# Fitting a nanobody to a helical face of a DNA repair protein

The surface this nanobody covers is mostly helical, with aromatic and aliphatic side chains set among charged and polar ones. It belongs to a DNA alkylation repair protein from Trichococcus flocculiformis, and the sequence here may be just one domain.

Target: GFKSKTDTVLLEEIIKNNLNQKEFFINKAIGWSLRDFSKTNPVWVRAFISAHKDDLSSLSIREGSKYV

Starting nanobody: DVQLVESGGGLVQPGGSLRLSCAASGRTSSTAPMGWFRQAPGKAREFVVAIGGGGSTADAVSLEGRFTISRDNAKNTVYLQINSLRPEDTAVYYCASAVRRGGGYYYPANFKIYWGQGTLVTVSS

Folding the sequences together gives this model.
């Protein structure tokens, strides 16, 4: 449950939490998709992660680089 | 395009178990990441569990491991096993798939979440 807060603050927390949960799913999906592709082309995946690390979440990098 | 069809919802008693199914078809692969979200009355849709093409899983910590996802790649179907059901688990459960579109790189903007129509789970004595 939420802590005691004004209705406006509570609504903002619900909206932010919903966005974070979708973002988590997408970041996991990115990571798992990169990991899966690394079984076919590990060199490309390693290069992609290195070139785009500032555009990828740490979660996606961790999951995606498991085999490279 | 991608179509997701959920089934298995219904009325169950507290403490019971339920298994939901989601069959995927259309422009997707049998290894596309898939998962489950839920939306209780008056609340936002929240993440429950997900599974990758290689079988790796992730779940929401607040659900205490009561929700288990599995997949059958031959049937292009994922399952959600819900155990020790509680009244607060009452919600519409939505299947989701994160599919890379547009031939682009592995950026968030190039992944689209496809949603099913949902299946209702009601936990009541």
């Amino acid at each position: 449950g939420f802590k005691s807060k004004t209705d406006t603050v509570l609504l903002e927390e619900i909206i932010k939490n919903n966005l974070n949960q979708k973002e988590f799913f997408i970041n996991k999906a990115i990571g798992w998709s990169l990991r899966d592709f690394s079984k076919t082309n590990p060199v490309w995946v390693r290069a992609f992660i290195s070139a785009h690390k500032d555009d990828l979440s740490s979660l996606s990098i961790r999951e995606g680089s498991k085999y490279v | 395009d991608v179509q997701l069809v959920e089934s298995g919802g219904g009325l169950v008693q507290p403490g019971g178990s339920l298994r939901l199914s989601c069959a995927a078809s259309g422009r997707t692969s049998s290894t596309a990441p898939m998962g489950w979200f839920r939306q209780a009355p008056g609340k936002a849709r929240e993440f429950v569990v997900a599974i990758g093409g290689g079988g790796s899983t992730a779940d929401a910590v607040s659900l205490e491991g009561r929700f288990t996802i599995s997949r059958d790649n031959a049937k292009n179907t994922v399952y959600l096993q819900i155990n020790s059901l509680r009244p607060e688990d009452t919600a519409v459960y939505y299947c989701a798939s994160a599919v890379r579109r547009g031939g682009g790189y592995y950026y968030p903007a190039n992944f689209k979440i496809y949603w099913g129509q949902g299946t209702l789970v009601t936990v009541s004595s």

All structures and outcomes below are predictions from a structural model, plausible but untested by experiment. Each trial mutates the template, meaning the best design so far, and is compared with it. Numbering runs sequentially along each chain, without an antibody scheme.

## CDR3 and its neighbors

Trial 1: What does Y105H do in CDR3?

Prediction: Essentially no change, so the template stays. Histidine meets the target's F48 just as tyrosine does, suggesting that either ring serves.

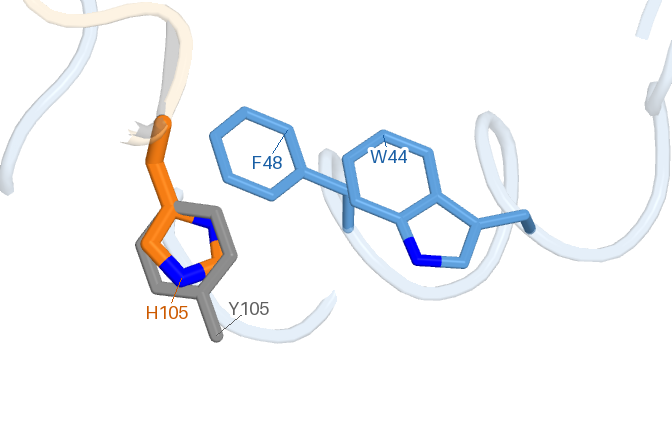
Y105H beside target W44 and F48, with the old side chain gray, the new one orange and target residues blue. These views use one predicted model apiece and draw its polar contacts as dashes; the description keeps to bonds found in a majority of the models.

Trial 2: How does I113Y fare, further along CDR3?

Prediction: The calculation disfavors it. Isoleucine rests against the target's F25 and I26, while the tyrosine variant cannot be placed reliably. The ring may be too bulky here.

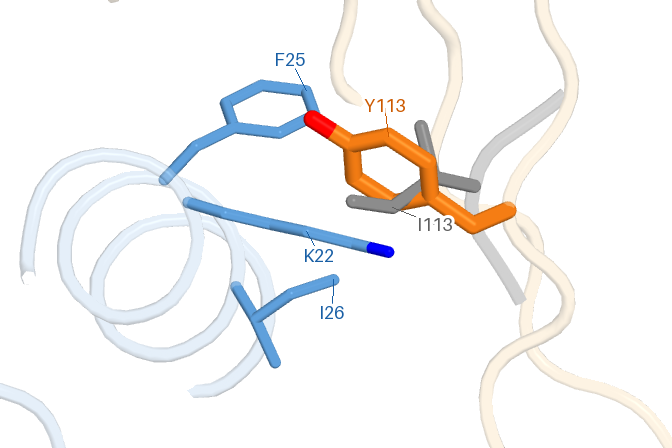
I113Y with target K22, F25 and I26.

Trial 3: Does S97A in CDR3 matter?

Prediction: It is neutral and is not kept. Both side chains only graze the target's F25, so the hydroxyl seems to contribute little.

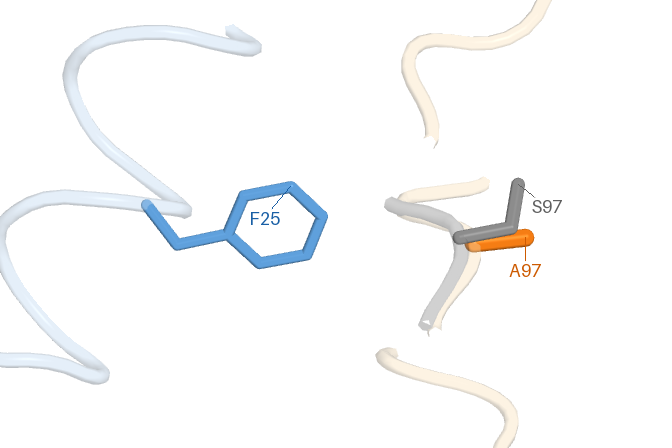
S97A near target F25.

Trial 4: What happens when G52N in CDR2 joins A98D and Y105G in CDR3?

Prediction: A large loss, with no dependable pose. In the template, G52 skims the target's W32, A98 meets its F25 and Y105 its F48. Burying aspartate's charge beside a phenylalanine could be costly, but the mutations are not separated.

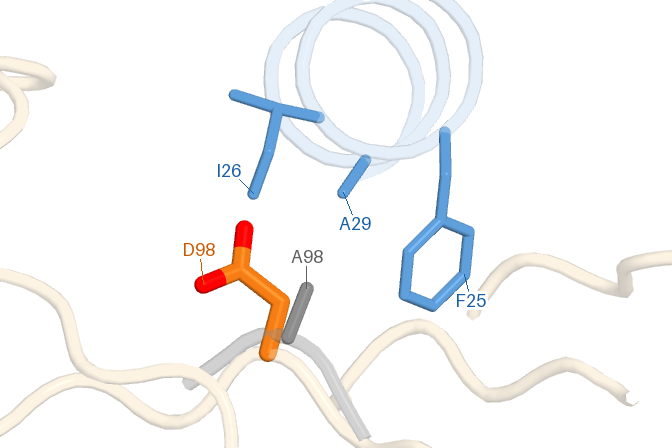
A98D overlaid on the template's pose, with target F25, I26 and A29.

Trial 5: What about G52A with S97A?

Prediction: The result is level, and neither is adopted. The new methyl at 52 settles against the target's W32, while position 97 still only brushes its F25. Binder P33 also reaches target W32, and binder E46 target Q21, without evident benefit.

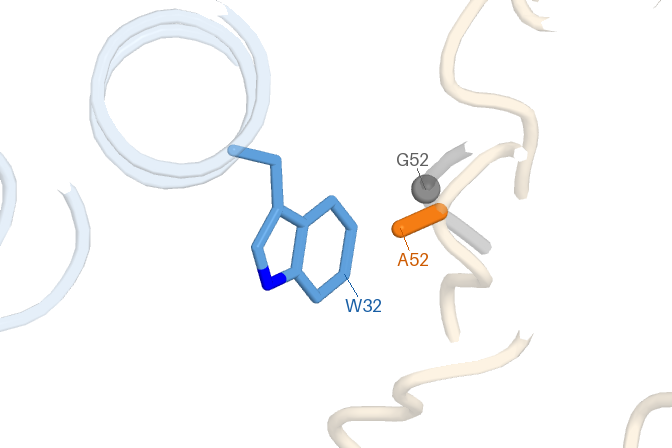
G52A beside target W32.

## CDR1 and the patch around target F25

Trial 6: How does T31D behave in CDR1?

Prediction: No real difference, so threonine stays. It scarcely reaches the target's D36, and aspartate puts a like charge close by. Water may screen the repulsion.

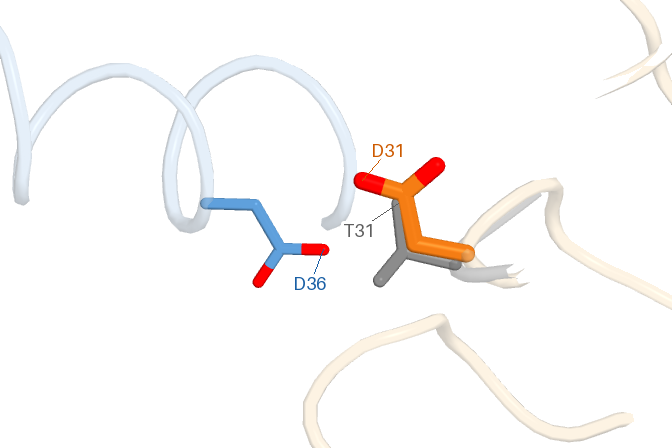
T31D near target D36.

Trial 7: What comes of A96F and Y105V in CDR3?

Prediction: The pair is strongly disfavored. The template's A96 touches target F25 and its Y105 target F48, but the variant's placement is uncertain. A phenyl ring may overfill a space suited to a methyl, though valine could share the blame.

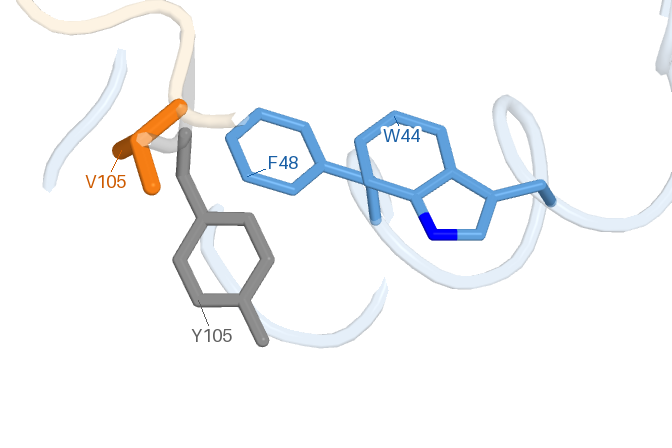
Y105V with target W44 and F48.

Trial 8: And I113L?

Prediction: A tie, leaving isoleucine in place. Leucine retains the target's F25 and I26 and adds its K22. Given the tyrosine result, this position seems suited to a medium aliphatic side chain.

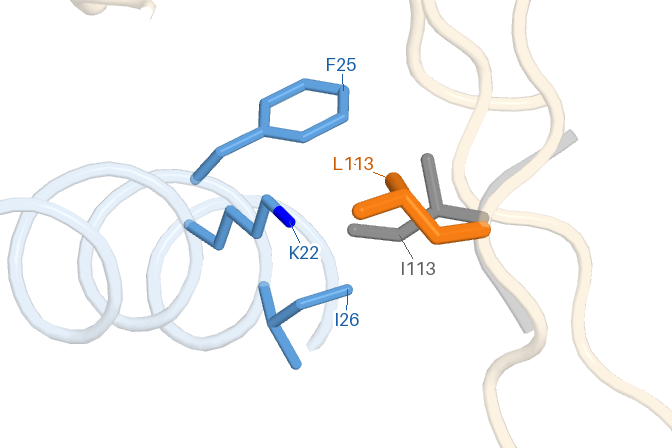
I113L with target K22, F25 and I26.

## Around target W32 and F48

Trial 9: What do P33S in CDR1 and A58Q in CDR2 do together?

Prediction: A gain, and both enter the template. Serine keeps proline's contact with target A29. Glutamine, like alanine, lies against the target's F24, K28 and W32, but its amide also hydrogen-bonds to K28. That bond is a plausible cause, although neither mutation is tested alone.

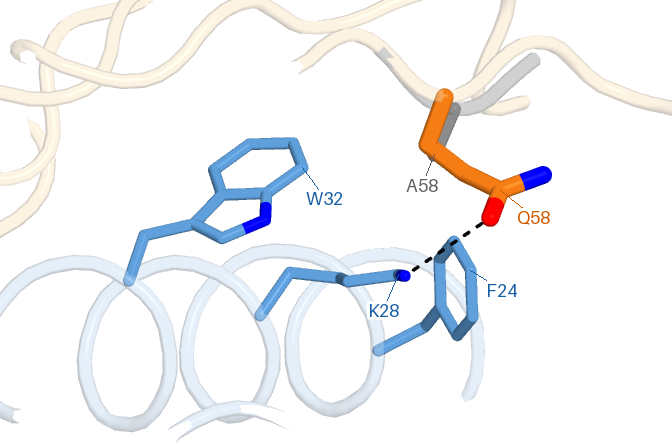
A58Q among target F24, K28 and W32.

Trial 10: What is the effect of Y106S in CDR3?

Prediction: It is disfavored. Tyrosine spans the target's S33, L34, W44 and F48, whereas serine sits by its F48, H52 and L56. Binder Y105 takes over target S33 and L34, and binder F111 leaves target A29. The loop appears to rearrange without making up for the missing ring.

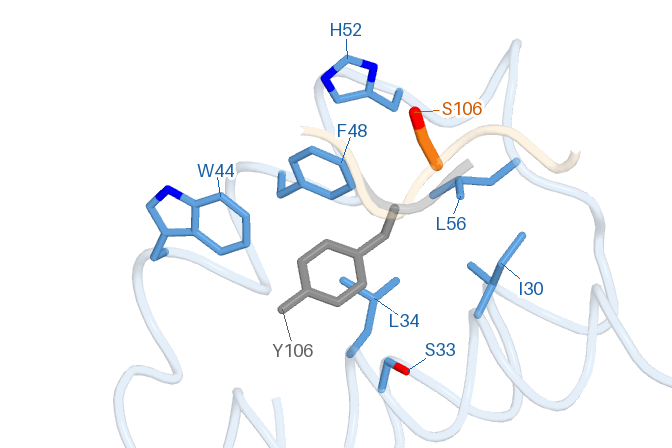
Y106S with target S33, L34, W44, F48, H52 and L56.

Trial 11: How does the binder's S33R fare?

Prediction: The calculation gives a large loss. Serine sits against target A29, and with arginine no reliable arrangement emerges. Since proline and serine both fit, a long, charged side chain probably lacks room.

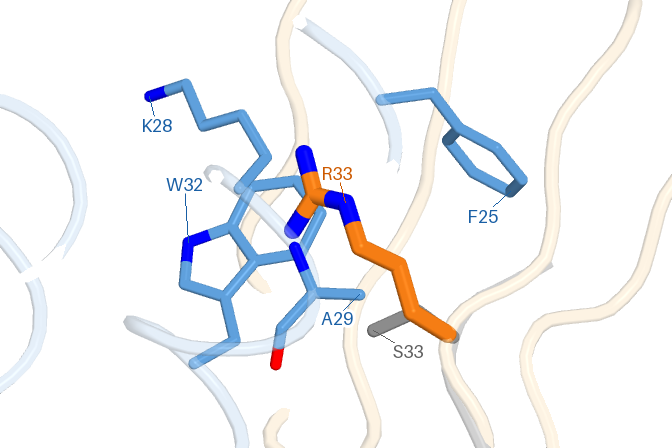
S33R overlaid on the template's pose, with target F25, K28, A29 and W32.

Trial 12: What if S33I, Q58W and Y106L change all three loops?

Prediction: They are heavily disfavored, and the pose is unresolved. The original residues contact the target at A29, around K28 and around W44, respectively. Tryptophan removes the amide bonded to target K28 and leucine removes a broad ring, but any of the three could be responsible.

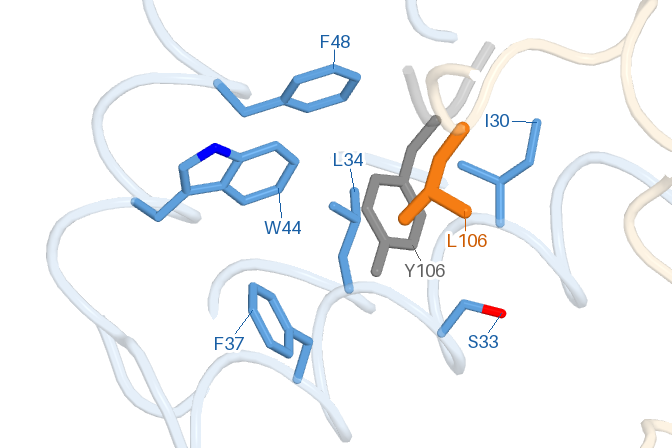
Y106L with target I30, S33, L34, F37, W44 and F48.

Trial 13: What follows from A50K in CDR2 with S97G and Y107H in CDR3?

Prediction: A large loss, without a trustworthy pose. Binder A50 nestles against the target's F25 and W32, while S97 and Y107 make only glancing contact in this template. A lysine forced against those aromatic rings is the likeliest problem.

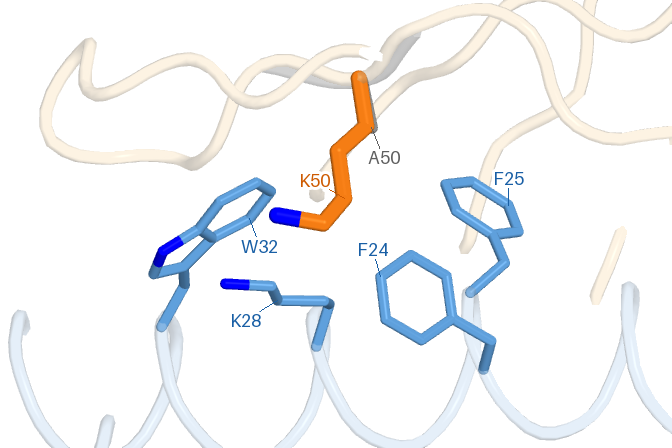
A50K overlaid on the template's pose, with target F24, F25, K28 and W32.

## CDR2 and the target's S33

Trial 14: What does G52S do alone?

Prediction: The calculation disfavors it. Position 52 now presses on the target's W32, as does binder S33, but the backbone of binder G54 loses its hydrogen bond to target D36. Alanine is tolerated in trial 5, so serine's extra size or polarity may be what shifts the loop.

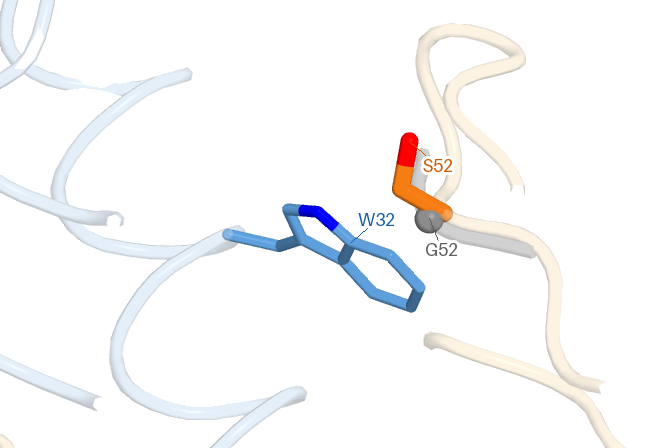
G52S beside target W32.

Trial 15: How about I51V in CDR2 with F111Y in CDR3?

Prediction: Little changes, and neither is kept. Position 51 remains at the fringe of target W32. Tyrosine preserves phenylalanine's contacts with the target's I26, A29 and I30 and adds a hydrogen bond to its S33, perhaps only repaying the cost of taking a hydroxyl out of water.

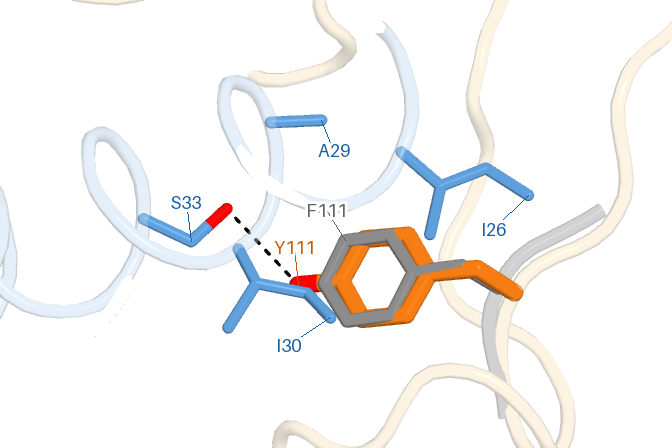
F111Y with target I26, A29, I30 and S33.

Trial 16: Where do G52N, S56A and Y106W lead?

Prediction: To a large loss. Alanine at 56 still touches target W32 but gives up serine's hydrogen bond to target R35. Asparagine leans on that same tryptophan, and the bond from binder G54 to target D36 disappears again. Binder W106 adds contact with target F37 and a hydrogen bond to target S33, but the CDR2 losses may outweigh these.

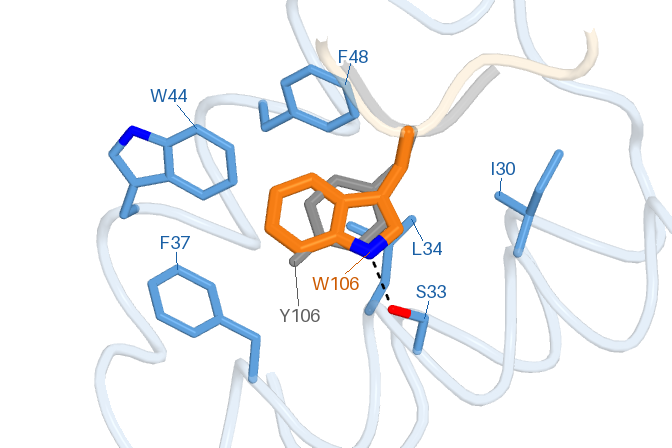
Y106W with target I30, S33, L34, F37, W44 and F48.

## The base and tip of CDR3

Trial 17: What does A98V change?

Prediction: It is favored and joins the template. Alanine reaches only the target's F25, whereas valine also meets its I26 and A29, probably filling a hydrophobic gap. Nearby contacts shift: binder Y106 gains target F37, binder Y105 leaves target F48, and binder F111 trades target I26 and A29 for target S33.

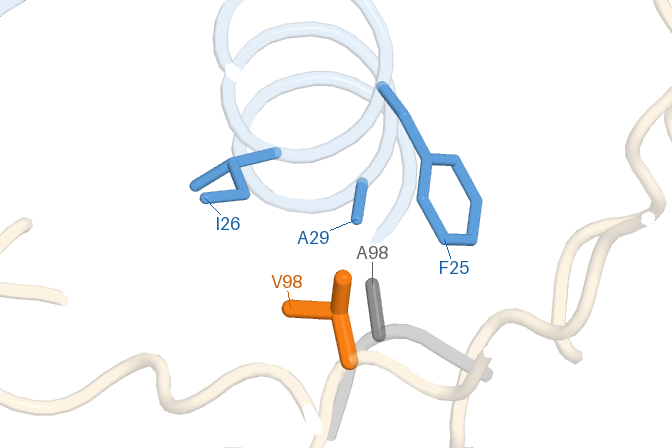
A98V with target F25, I26 and A29.

Trial 18: And A96M, two residues away?

Prediction: The calculation strongly disfavors it. Methionine still touches target F25, but the binder's F47, Q58 and I113 lose their packing against the target's Q21, F24 and F25, respectively. The longer side chain may wedge the surfaces apart, consistent with the variant carrying A96F.

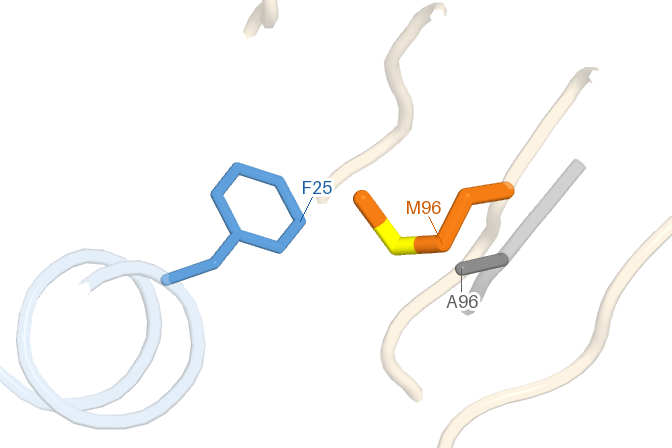
A96M beside target F25.

Trial 19: What results from I51A, Y105G and Y107L?

Prediction: A gain, and all three are carried forward. Leucine keeps tyrosine's contacts with the target's F48 and H52 and adds its L56. Glycine gives up contact with target W44, and position 51 stays marginal to target W32. A closer hydrophobic fit at 107 could explain the gain, but no variant isolates it.

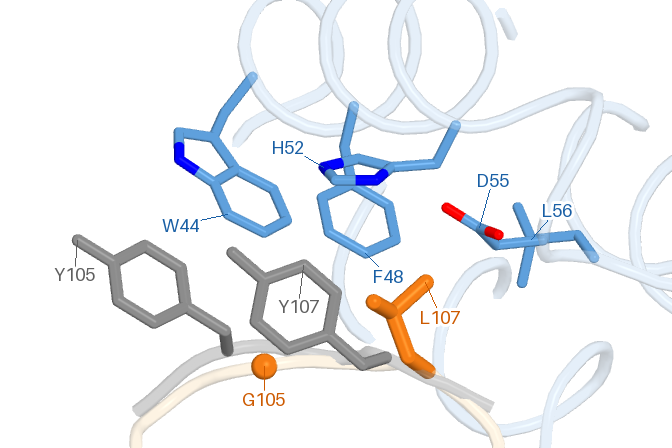
Y107L and Y105G with target W44, F48, H52, D55 and L56.

## The whole interface

The best design carries P33S, I51A, A58Q, A98V, Y105G and Y107L. It shows a large predicted gain over the start, and its interface is modelled with confidence.

Final nanobody: DVQLVESGGGLVQPGGSLRLSCAASGRTSSTASMGWFRQAPGKAREFVVAAGGGGSTQDAVSLEGRFTISRDNAKNTVYLQINSLRPEDTAVYYCASVVRRGGGGYLPANFKIYWGQGTLVTVSS

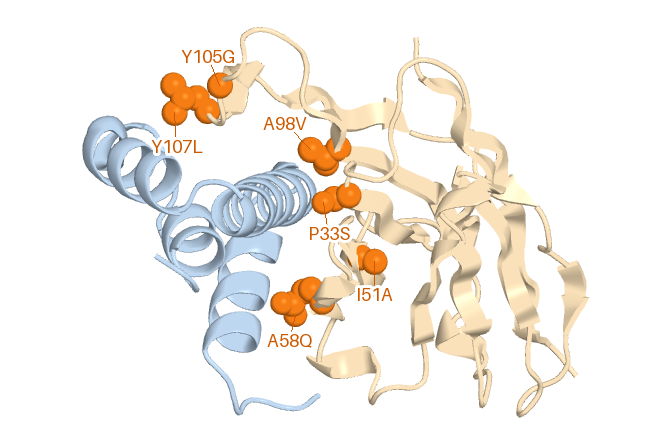
The final complex, with the target pale blue, the binder pale orange and side chains that differ from the start as orange spheres.

The predictions favor closely sized hydrophobic side chains around the target's F25: alanine at binder positions 50 and 96, valine at 98, and isoleucine or leucine at 113. The framework's F37, F47 and W115 extend this patch over target Q21 and K22. Near target W44 and F48, the favored design keeps tyrosine at 106 and has leucine at 107, while the ring at 105 appears dispensable.

Around the target's W32, the calculation prefers compact binder residues at 33 and 52, together with hydrogen bonds from binder Q58 to target K28, binder S56 to target R35, and the binder's G54 backbone to target D36. It argues against bulk at 33, 96 and 113, shrinking 106 to serine, and changes that cost CDR2 its hydrogen bonds. Charges at 50 and 98 also look worth avoiding, though that evidence comes only from combined mutations.